# Nanobody edits against an SsgA family regulator

The target is an SsgA family regulator of sporulation and cell division.

Target sequence: MHSTVQGHVVMNLVVSNELSFRIVVDLEYDPSDPYAVRFTFHLPGDAPVTWVFARELLLDGISRPTGEGDVHIHPVGGEELSDVCIVLHSPEGDALLRASAPPLIAFLTRADRLVPMGEELTGGELEAELADILKGCENAG

Starting nanobody: QLQLVESGGGLVQAGGSMRLSCAASRNIGYMYVGWHRQAPGKQRELVAKIQGDKIDYADSVKGRFTISRDNTKNTVYLQMNSLKVEDTAVYYCAARVVLSNKKYWGQGTQVTVSS

In silico complex, binder last:
């Protein structure tokens, strides 16, 4: 019922051209908020910071420059398997993070198994289970 | 928790120079940092800030003040040259977590510029 998808990645918080910090970022996808992903950034000596943004933005941003609101994501690292750059805009300044794409893809793949992309409004697996309980089990699609 | 402690303030004649230091109790390299000041009877105002590679100054201090940081020492500096009587204020060090709105302030150090 309250199944969530959780991931654990290391990113580089890019502070300047000469300085970056490795930080741990927790990833979470909760089907009760099916369009969103949650990134929780663990900073040395400070409380963790959580950002929430569209799952589709993350997926699209791995492949091509994509931005919605305060979150912009684009691939970096040339023609091969790439890193991803995540830019978080705020009135007080921007944050720039660099991450490896494969762990993000793995997280999104697990989230897609739970709630397929594009099926967030069609009733999901919960509504399908309720329908099965009330009328039987088979649904051809 | 983070503690910020300013030092280097005091009395200086107009036209003189002074360097303020702000020692952080732990690593602040991932934070945006800055200096603010508050003159008697006035609101606290931004003097200078470092946000990654971007450095901004208040118009009243451009060309005279230089902000810098040394992340190996967890210290922020303000070099103040060509000081004017109107620069008299309590100067506060500030550090802000880059991913949130949490901001840390120092206790302040008095700078008095005499004519």
């Amino acid at each position: 019922m309250h199944s969530t998808v959780q991931g654990h990645v290391v990113m580089n918080l890019v502070v300047s051209n000469e300085l970056s910090f490795r930080i741990v970022v927790d990833l979470e996808y909760d089907p009760s908020d099916p369009y969103a992903v949650r990134f929780t950034f663990h900073l040395p000596g400070d409380a963790p910071v959580t950002w929430v943004f569209a799952r589709e933005l993350l997926l699209d941003g791995i492949s091509r420059p994509t931005g919605e609101g305060d979150v912009h994501i684009h691939p970096v690292g040339g023609e091969e398997l790439s890193d991803v750059c995540i830019v978080l805009h705020s009135p007080e300044g921007d944050a720039l993070l660099r991450a490896s794409a494969p762990p993000l893809i793995a997280f999104l793949t697990r989230a897609d198994r739970l709630v397929p992309m594009g099926e967030e409004l069609t009733g999901g697996e919960l509504e399908a289970e309720l329908a099965d309980i009330l009328k039987g089990c088979e649904n051809a699609g | 928790q983070l503690q910020l402690v300013e030092s280097g303030g005091g009395l200086v004649q107009a036209g003189g120079s002074m360097r303020l230091s702000c020692a952080a109790s732990r690593n602040i390299g991932y934070m945006y940092v800055g200096w603010h000041r508050q003159a008697p009877g006035k609101q606290r105002e931004l003097v200078a800030k470092i946000q990654g590679d971007k450095i901004d100054y208040a118009d009243s201090v451009k060309g005279r003040f230089t902000i810098s940081r040394d992340n190996t020492k967890n210290t922020v500096y303000l070099q103040m040259n060509s000081l004017k009587v109107e620069d008299t204020a309590v100067y506060y060090c500030a550090a802000r977590v880059v991913l949130s709105n949490k901001k840390y302030w120092g206790q302040g150090t008095q700078v008095t510029v005499s004519s």

The target's site combines hydrophobic strand residues, including L13, F21, F41, V49, L88 and A95, with loops carrying N17, L43 to D46, and S90 to G93. Numbering is sequential along each chain and follows no antibody scheme. All structures and binding effects are computational estimates, untested by experiment.

## Step 1: R96G

Binder R96, in CDR3, forms a salt bridge with target E92 and hydrogen-bonds to its backbone. With glycine here, the design ranks far better and becomes the running best.

G96 makes no steady contact, but binder K49 takes over the E92 salt bridge, while binder Y32 and D53 lose some contacts. Removing the long side chain may relieve crowding or let CDR3 settle differently.

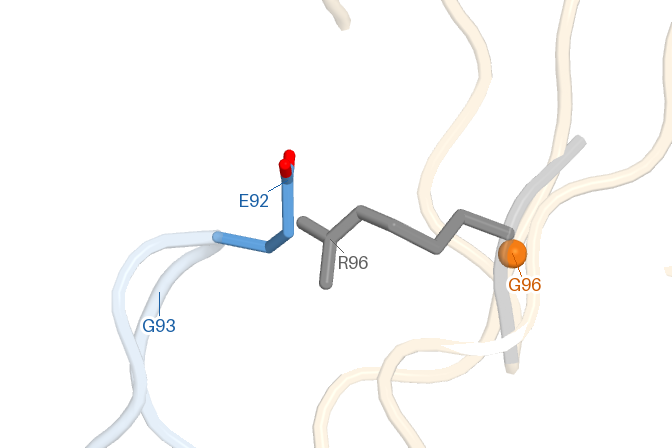
R96G beside target E92 and G93, with the old side chain gray, the new one orange and target residues blue. Only one of the repeated predictions is pictured each time, with dashes for its possible hydrogen bonds; the text goes by what most predictions agree on, which may be fewer bonds.

## Step 2: D53N and L99K

Binder D53, in CDR2, grazes target V15 to N17. Binder L99, in CDR3, sits against target F41, L88 and A95, with a backbone hydrogen bond to W51. Predicted affinity falls sharply, and both edits are dropped.

The variant cannot be placed reliably on the target. A charge in a hydrophobic patch is a plausible cause, though this pair does not separate the edits.

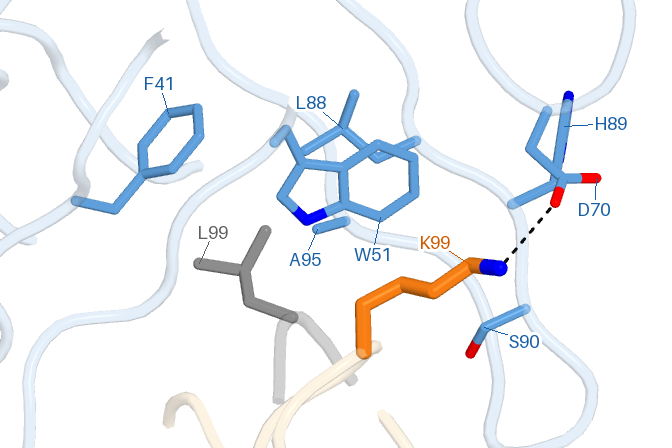
L99K among target F41, W51, L88 and A95.

## Step 3: L99V and N101V

Valines replace the same leucine and binder N101, which has no steady contact. The variant scores below the running best.

V99 keeps the bond to target W51 and touches L43 and L88, but loses F41 and A95. Binder V101 finds no partner. Valine may be too short to fill the patch at position 99.

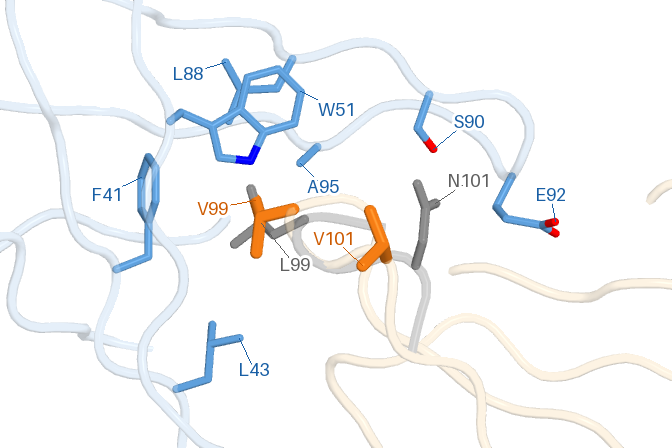
L99V and N101V with target F41, L43, W51, L88 and A95.

## Step 4: Q51R and G52L

In CDR2, Q51 hydrogen-bonds to the backbone of target D94, and binder G52 brushes target V15. Together the edits rank far worse.

R51 rests on target G93 without the D94 bond, and L52 meets target V15. Contacts gained by binder Y32 and D53 do not compensate. The cost may lie in the lost bond or in giving up glycine's backbone freedom.

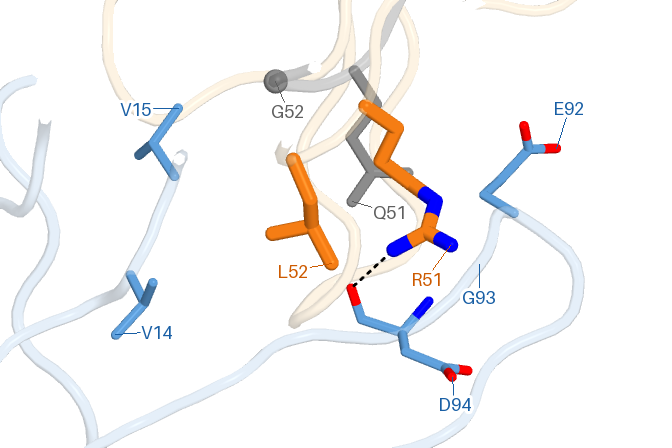
Q51R and G52L near target V15, G93 and D94.

## Step 5: S100V

Binder S100, in CDR3, lies against target V49. Valine is predicted to destabilize the complex, so serine stays.

V100 touches the same residue, leaving the drop unexplained by contacts.

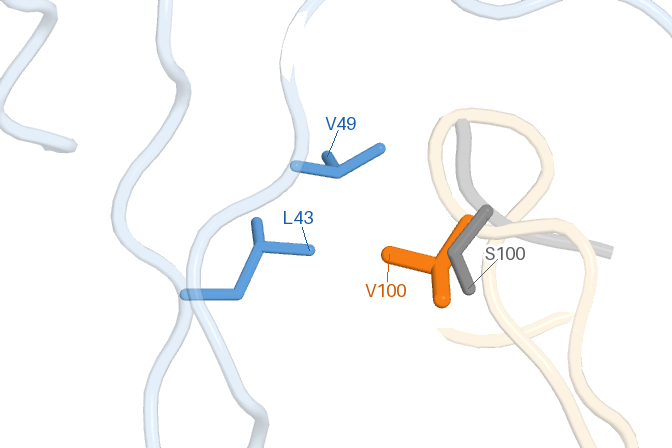
S100V beside target L43 and V49.

## Step 6: R26K and V98L

In CDR1, R26 bonds to the backbone of target P44 and G45 and forms a salt bridge with D46. In CDR3, V98 covers target G93 to A95. The pair ranks worse.

L98 adds contact with target E92 and a backbone bond to S90, but K26 retains only the bond to target G45. Binder Y30 and Q51 also lose hydrogen bonds. Lysine probably cannot reproduce the network made by arginine's broader head group.

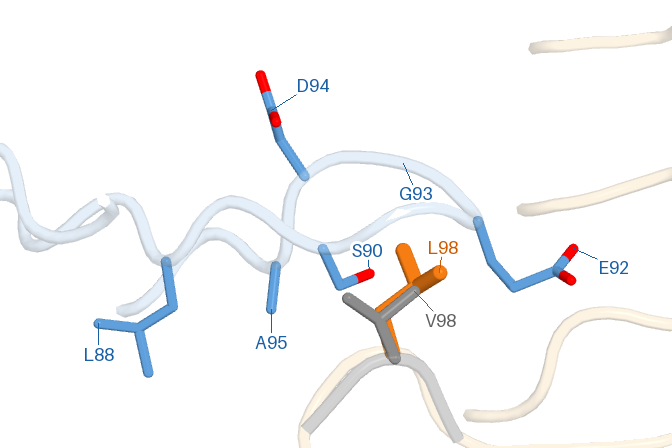
V98L alongside target S90 and E92 to A95.

## Step 7: Y30L and L99R

Binder Y30, in CDR1, contacts target L13, F21 and P44, and hydrogen-bonds to P44 and D46. Binder L99 occupies the patch at target F41, L88 and A95. This variant scores far below the running best.

No dependable pose emerges. As in step 2, a charge at position 99 is suspect, although losing the aromatic ring may contribute.

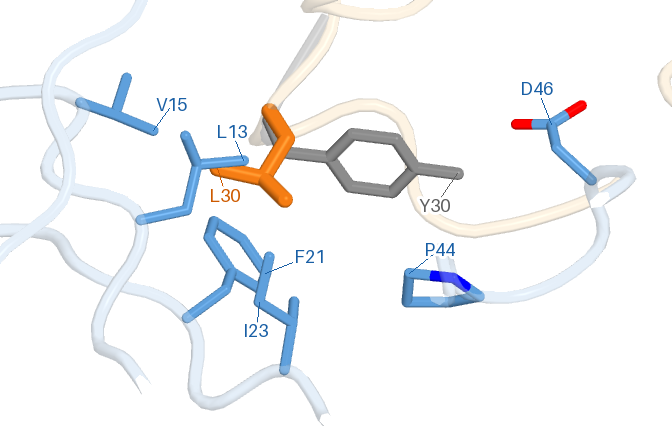
Y30L laid onto the earlier design's pose, near target L13, F21, P44 and D46.

## Step 8: Y30F and N101G

Binder Y30 gives up the hydroxyl available for bonding to target P44 and D46, while the unengaged binder N101 loses its side chain. Predicted affinity rises, and both edits carry forward.

F30 lacks those hydrogen bonds but keeps target L13, F21 and P44 and adds L43. G101 only skims target E92, which loses its salt bridges to binder K49 and K103 but gains a bond from binder Y32. A nonpolar ring may suit this surface, or glycine may ease the CDR3 turn.

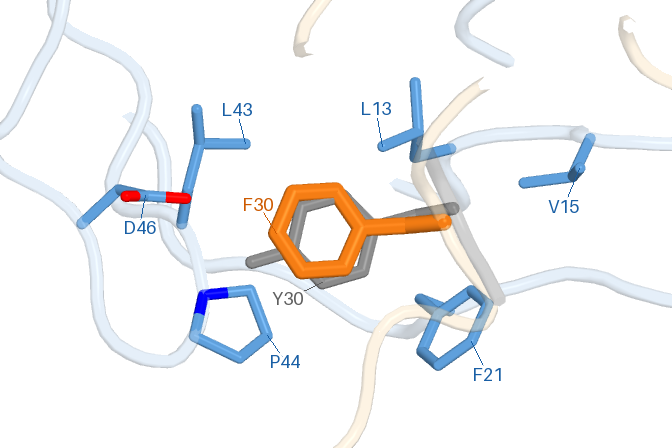
Y30F among target L13, F21, L43, P44 and D46.

## Step 9: D53T and V98Q

Binder D53 now touches target S16 and hydrogen-bonds to N17, while binder V98 still covers target G93 to A95. The edits are predicted to destabilize the complex greatly.

T53 keeps target S16 but loses the N17 bonds. Q98 retains its neighbors and adds a backbone bond to target S90. Releasing N17 is a likely cost, though glutamine may share the responsibility.

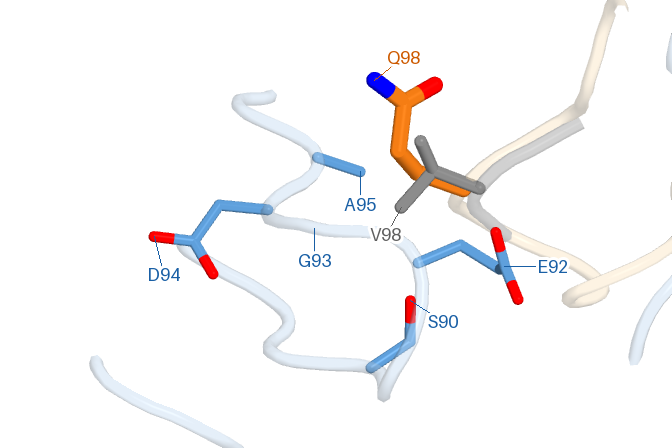
V98Q next to target S90 and G93 to A95.

## Step 10: V97N and V98P

In CDR3, V97 makes only glancing contact with target L43 and D46, and its neighbor V98 rests on target G93 to A95. The variant scores above the running best and replaces it.

N97 hydrogen-bonds to target D46. P98 touches target A95 and makes a backbone bond to S90, while binder Y32 shifts from target E92 to G93 and D94. The new polar partner and a stiffer loop could each help. The S90 bond alone seems insufficient, since the lower-ranked L98 and Q98 variants also make it.

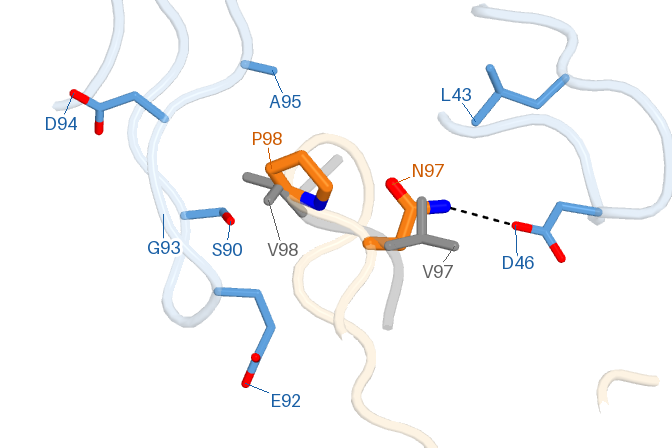
V97N and V98P with target L43, D46, S90 and A95.

## Step 11: D56N

Binder D56, in CDR2, has no lasting contact with the target. The amide ranks about the same and is not adopted.

N56 is equally unengaged, suggesting that this charge matters little.

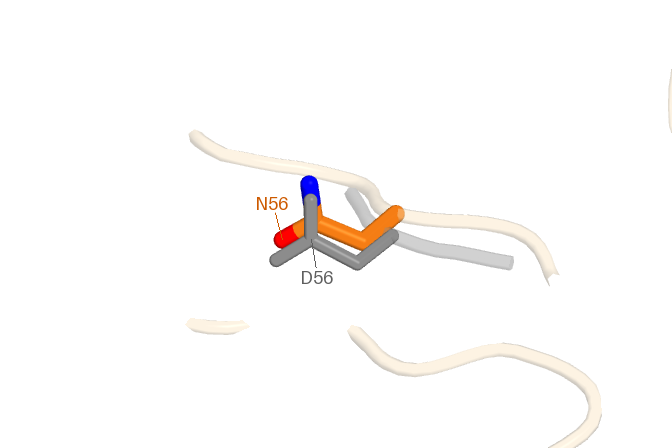
D56N, with no target residue close enough to draw.

## Step 12: F30Y and K103R

Binder F30 lies on target L13, F21 and L43, and K103 in CDR3 forms a salt bridge with target E92. Predicted affinity is essentially unchanged, and the running best stays.

Y30 adds contact with target P44 and a bond to D46, while R103 preserves the salt bridge. Either ring seems acceptable, unless the edits offset each other.

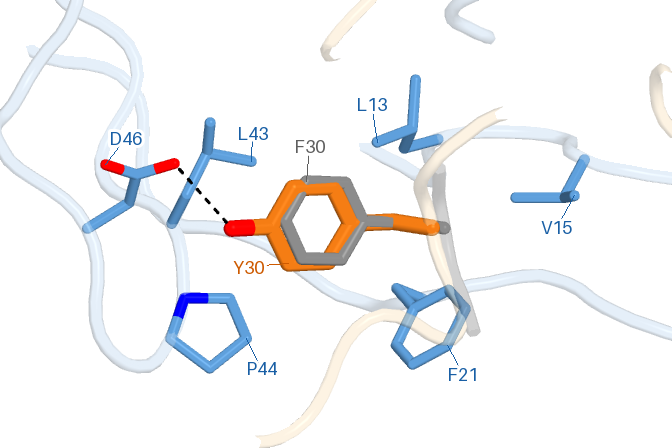
F30Y near target L13, F21, L43, P44 and D46.

## Step 13: R26N and P98N

Binder R26 holds target G45 and D46, and binder P98 engages target S90 and A95. With asparagine at both positions, the design ranks far worse.

N26 scarcely reaches target G45 and has no salt bridge. N98 keeps the target S90 bond and adds one to D94, which binder Y32 releases. Lost reach and charge at position 26, or lost rigidity at 98, could explain the fall.

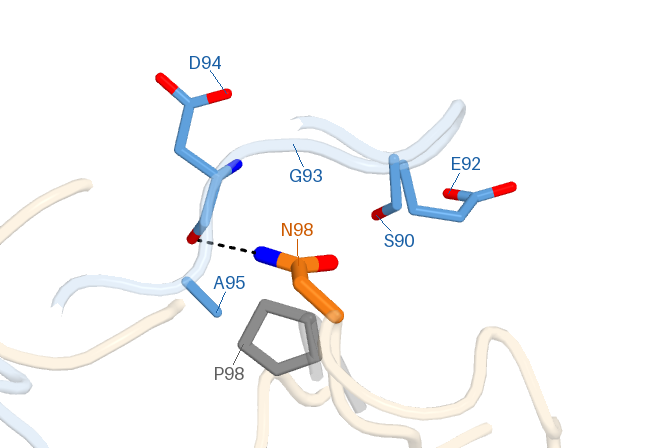
P98N beside target S90, G93, D94 and A95.

## Step 14: M31Q and P98I

Binder M31, in CDR1, lightly touches target D46, while binder P98 meets target S90 and A95. Predicted affinity falls steeply.

The pose shifts, with Q31 on target L13 and V15, and I98 on target G93 and D94 without the S90 bond. Binder R26 loses its hold on target G45 and D46. The new packing apparently cannot replace these polar anchors.

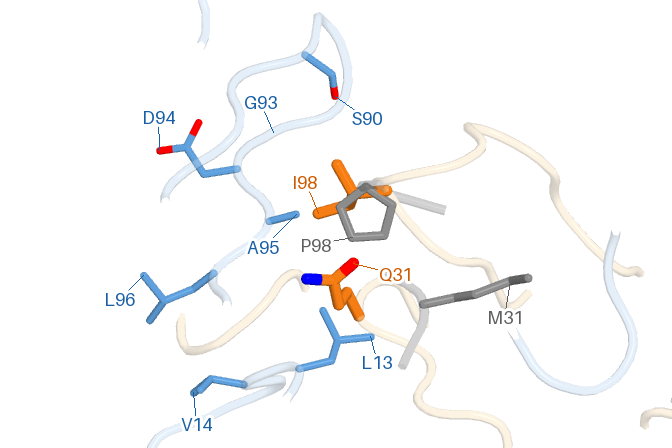
M31Q and P98I with target L13, S90, G93 and D94.

## Step 15: D53N

Binder D53 lies against target S16 and N17, bonding to the latter's backbone and side chain. The variant scores level with the running best, which is retained.

N53 makes the same contacts, so hydrogen bonding seems to matter more than charge. This points to L99K as the likelier problem in step 2, although the background differs.

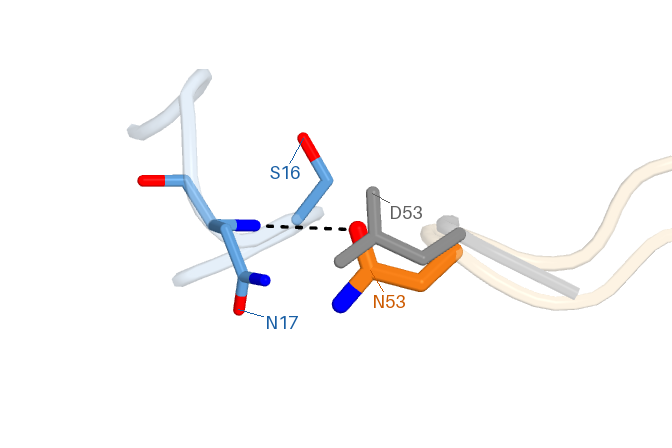
D53N against target S16 and N17.

## Step 16: F30P

The ring of binder F30 spans target L13, F21 and L43. Proline is predicted to destabilize the complex severely and is dropped.

P30 no longer reaches target L43, and binder D53 loses target N17. Proline probably covers less surface and may distort CDR1.

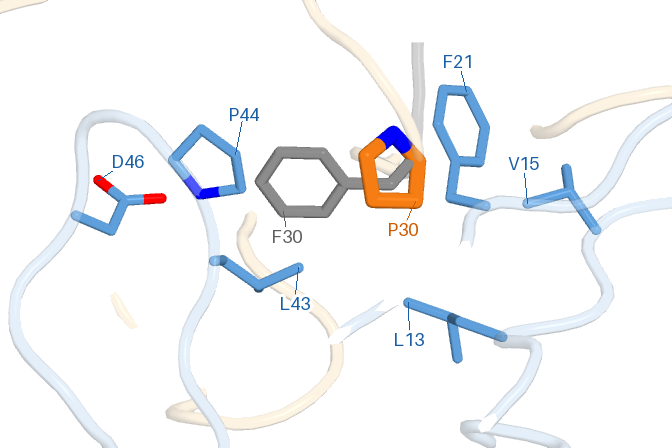
F30P among target L13, F21 and L43.

## The overall best

The step 10 design, carrying Y30F, R96G, V97N, V98P and N101G, is the overall best. It ranks far better than the start, and its interface is predicted with confidence.

Final sequence: QLQLVESGGGLVQAGGSMRLSCAASRNIGFMYVGWHRQAPGKQRELVAKIQGDKIDYADSVKGRFTISRDNTKNTVYLQMNSLKVEDTAVYYCAAGNPLSGKKYWGQGTQVTVSS

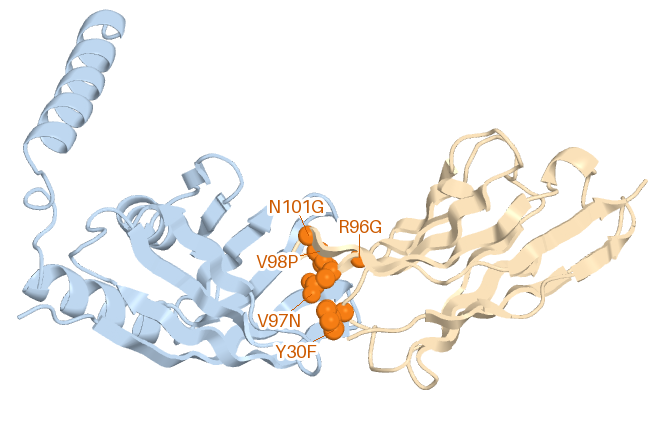
The final complex, with the target pale blue, the binder pale orange and side chains that differ from the start as orange spheres.

## What this target wants

The predictions favor hydrophobic anchors surrounded by polar contacts. Binder position 30 suits an aromatic ring over target L13, F21 and L43. Position 99 suits leucine against target F41, L43, V49 and A95, with its backbone bonded to W51.

Around them, the models favor arginine at 26 for target G45 and D46, aspartate or asparagine at 53 for target N17, and lysine or arginine at 103 for target E92. In CDR3, glycine in place of arginine at 96 gives the clearest predicted gain. Asparagine at 97 and proline at 98 are supported as a pair, and glycine at 101 only alongside Y30F.

The predictions argue against proline at 30 and valine at 100. Evidence from paired edits also discourages positive charge or a shorter side chain at 99, replacing arginine at 26, threonine at 53, and added bulk at 51 and 52.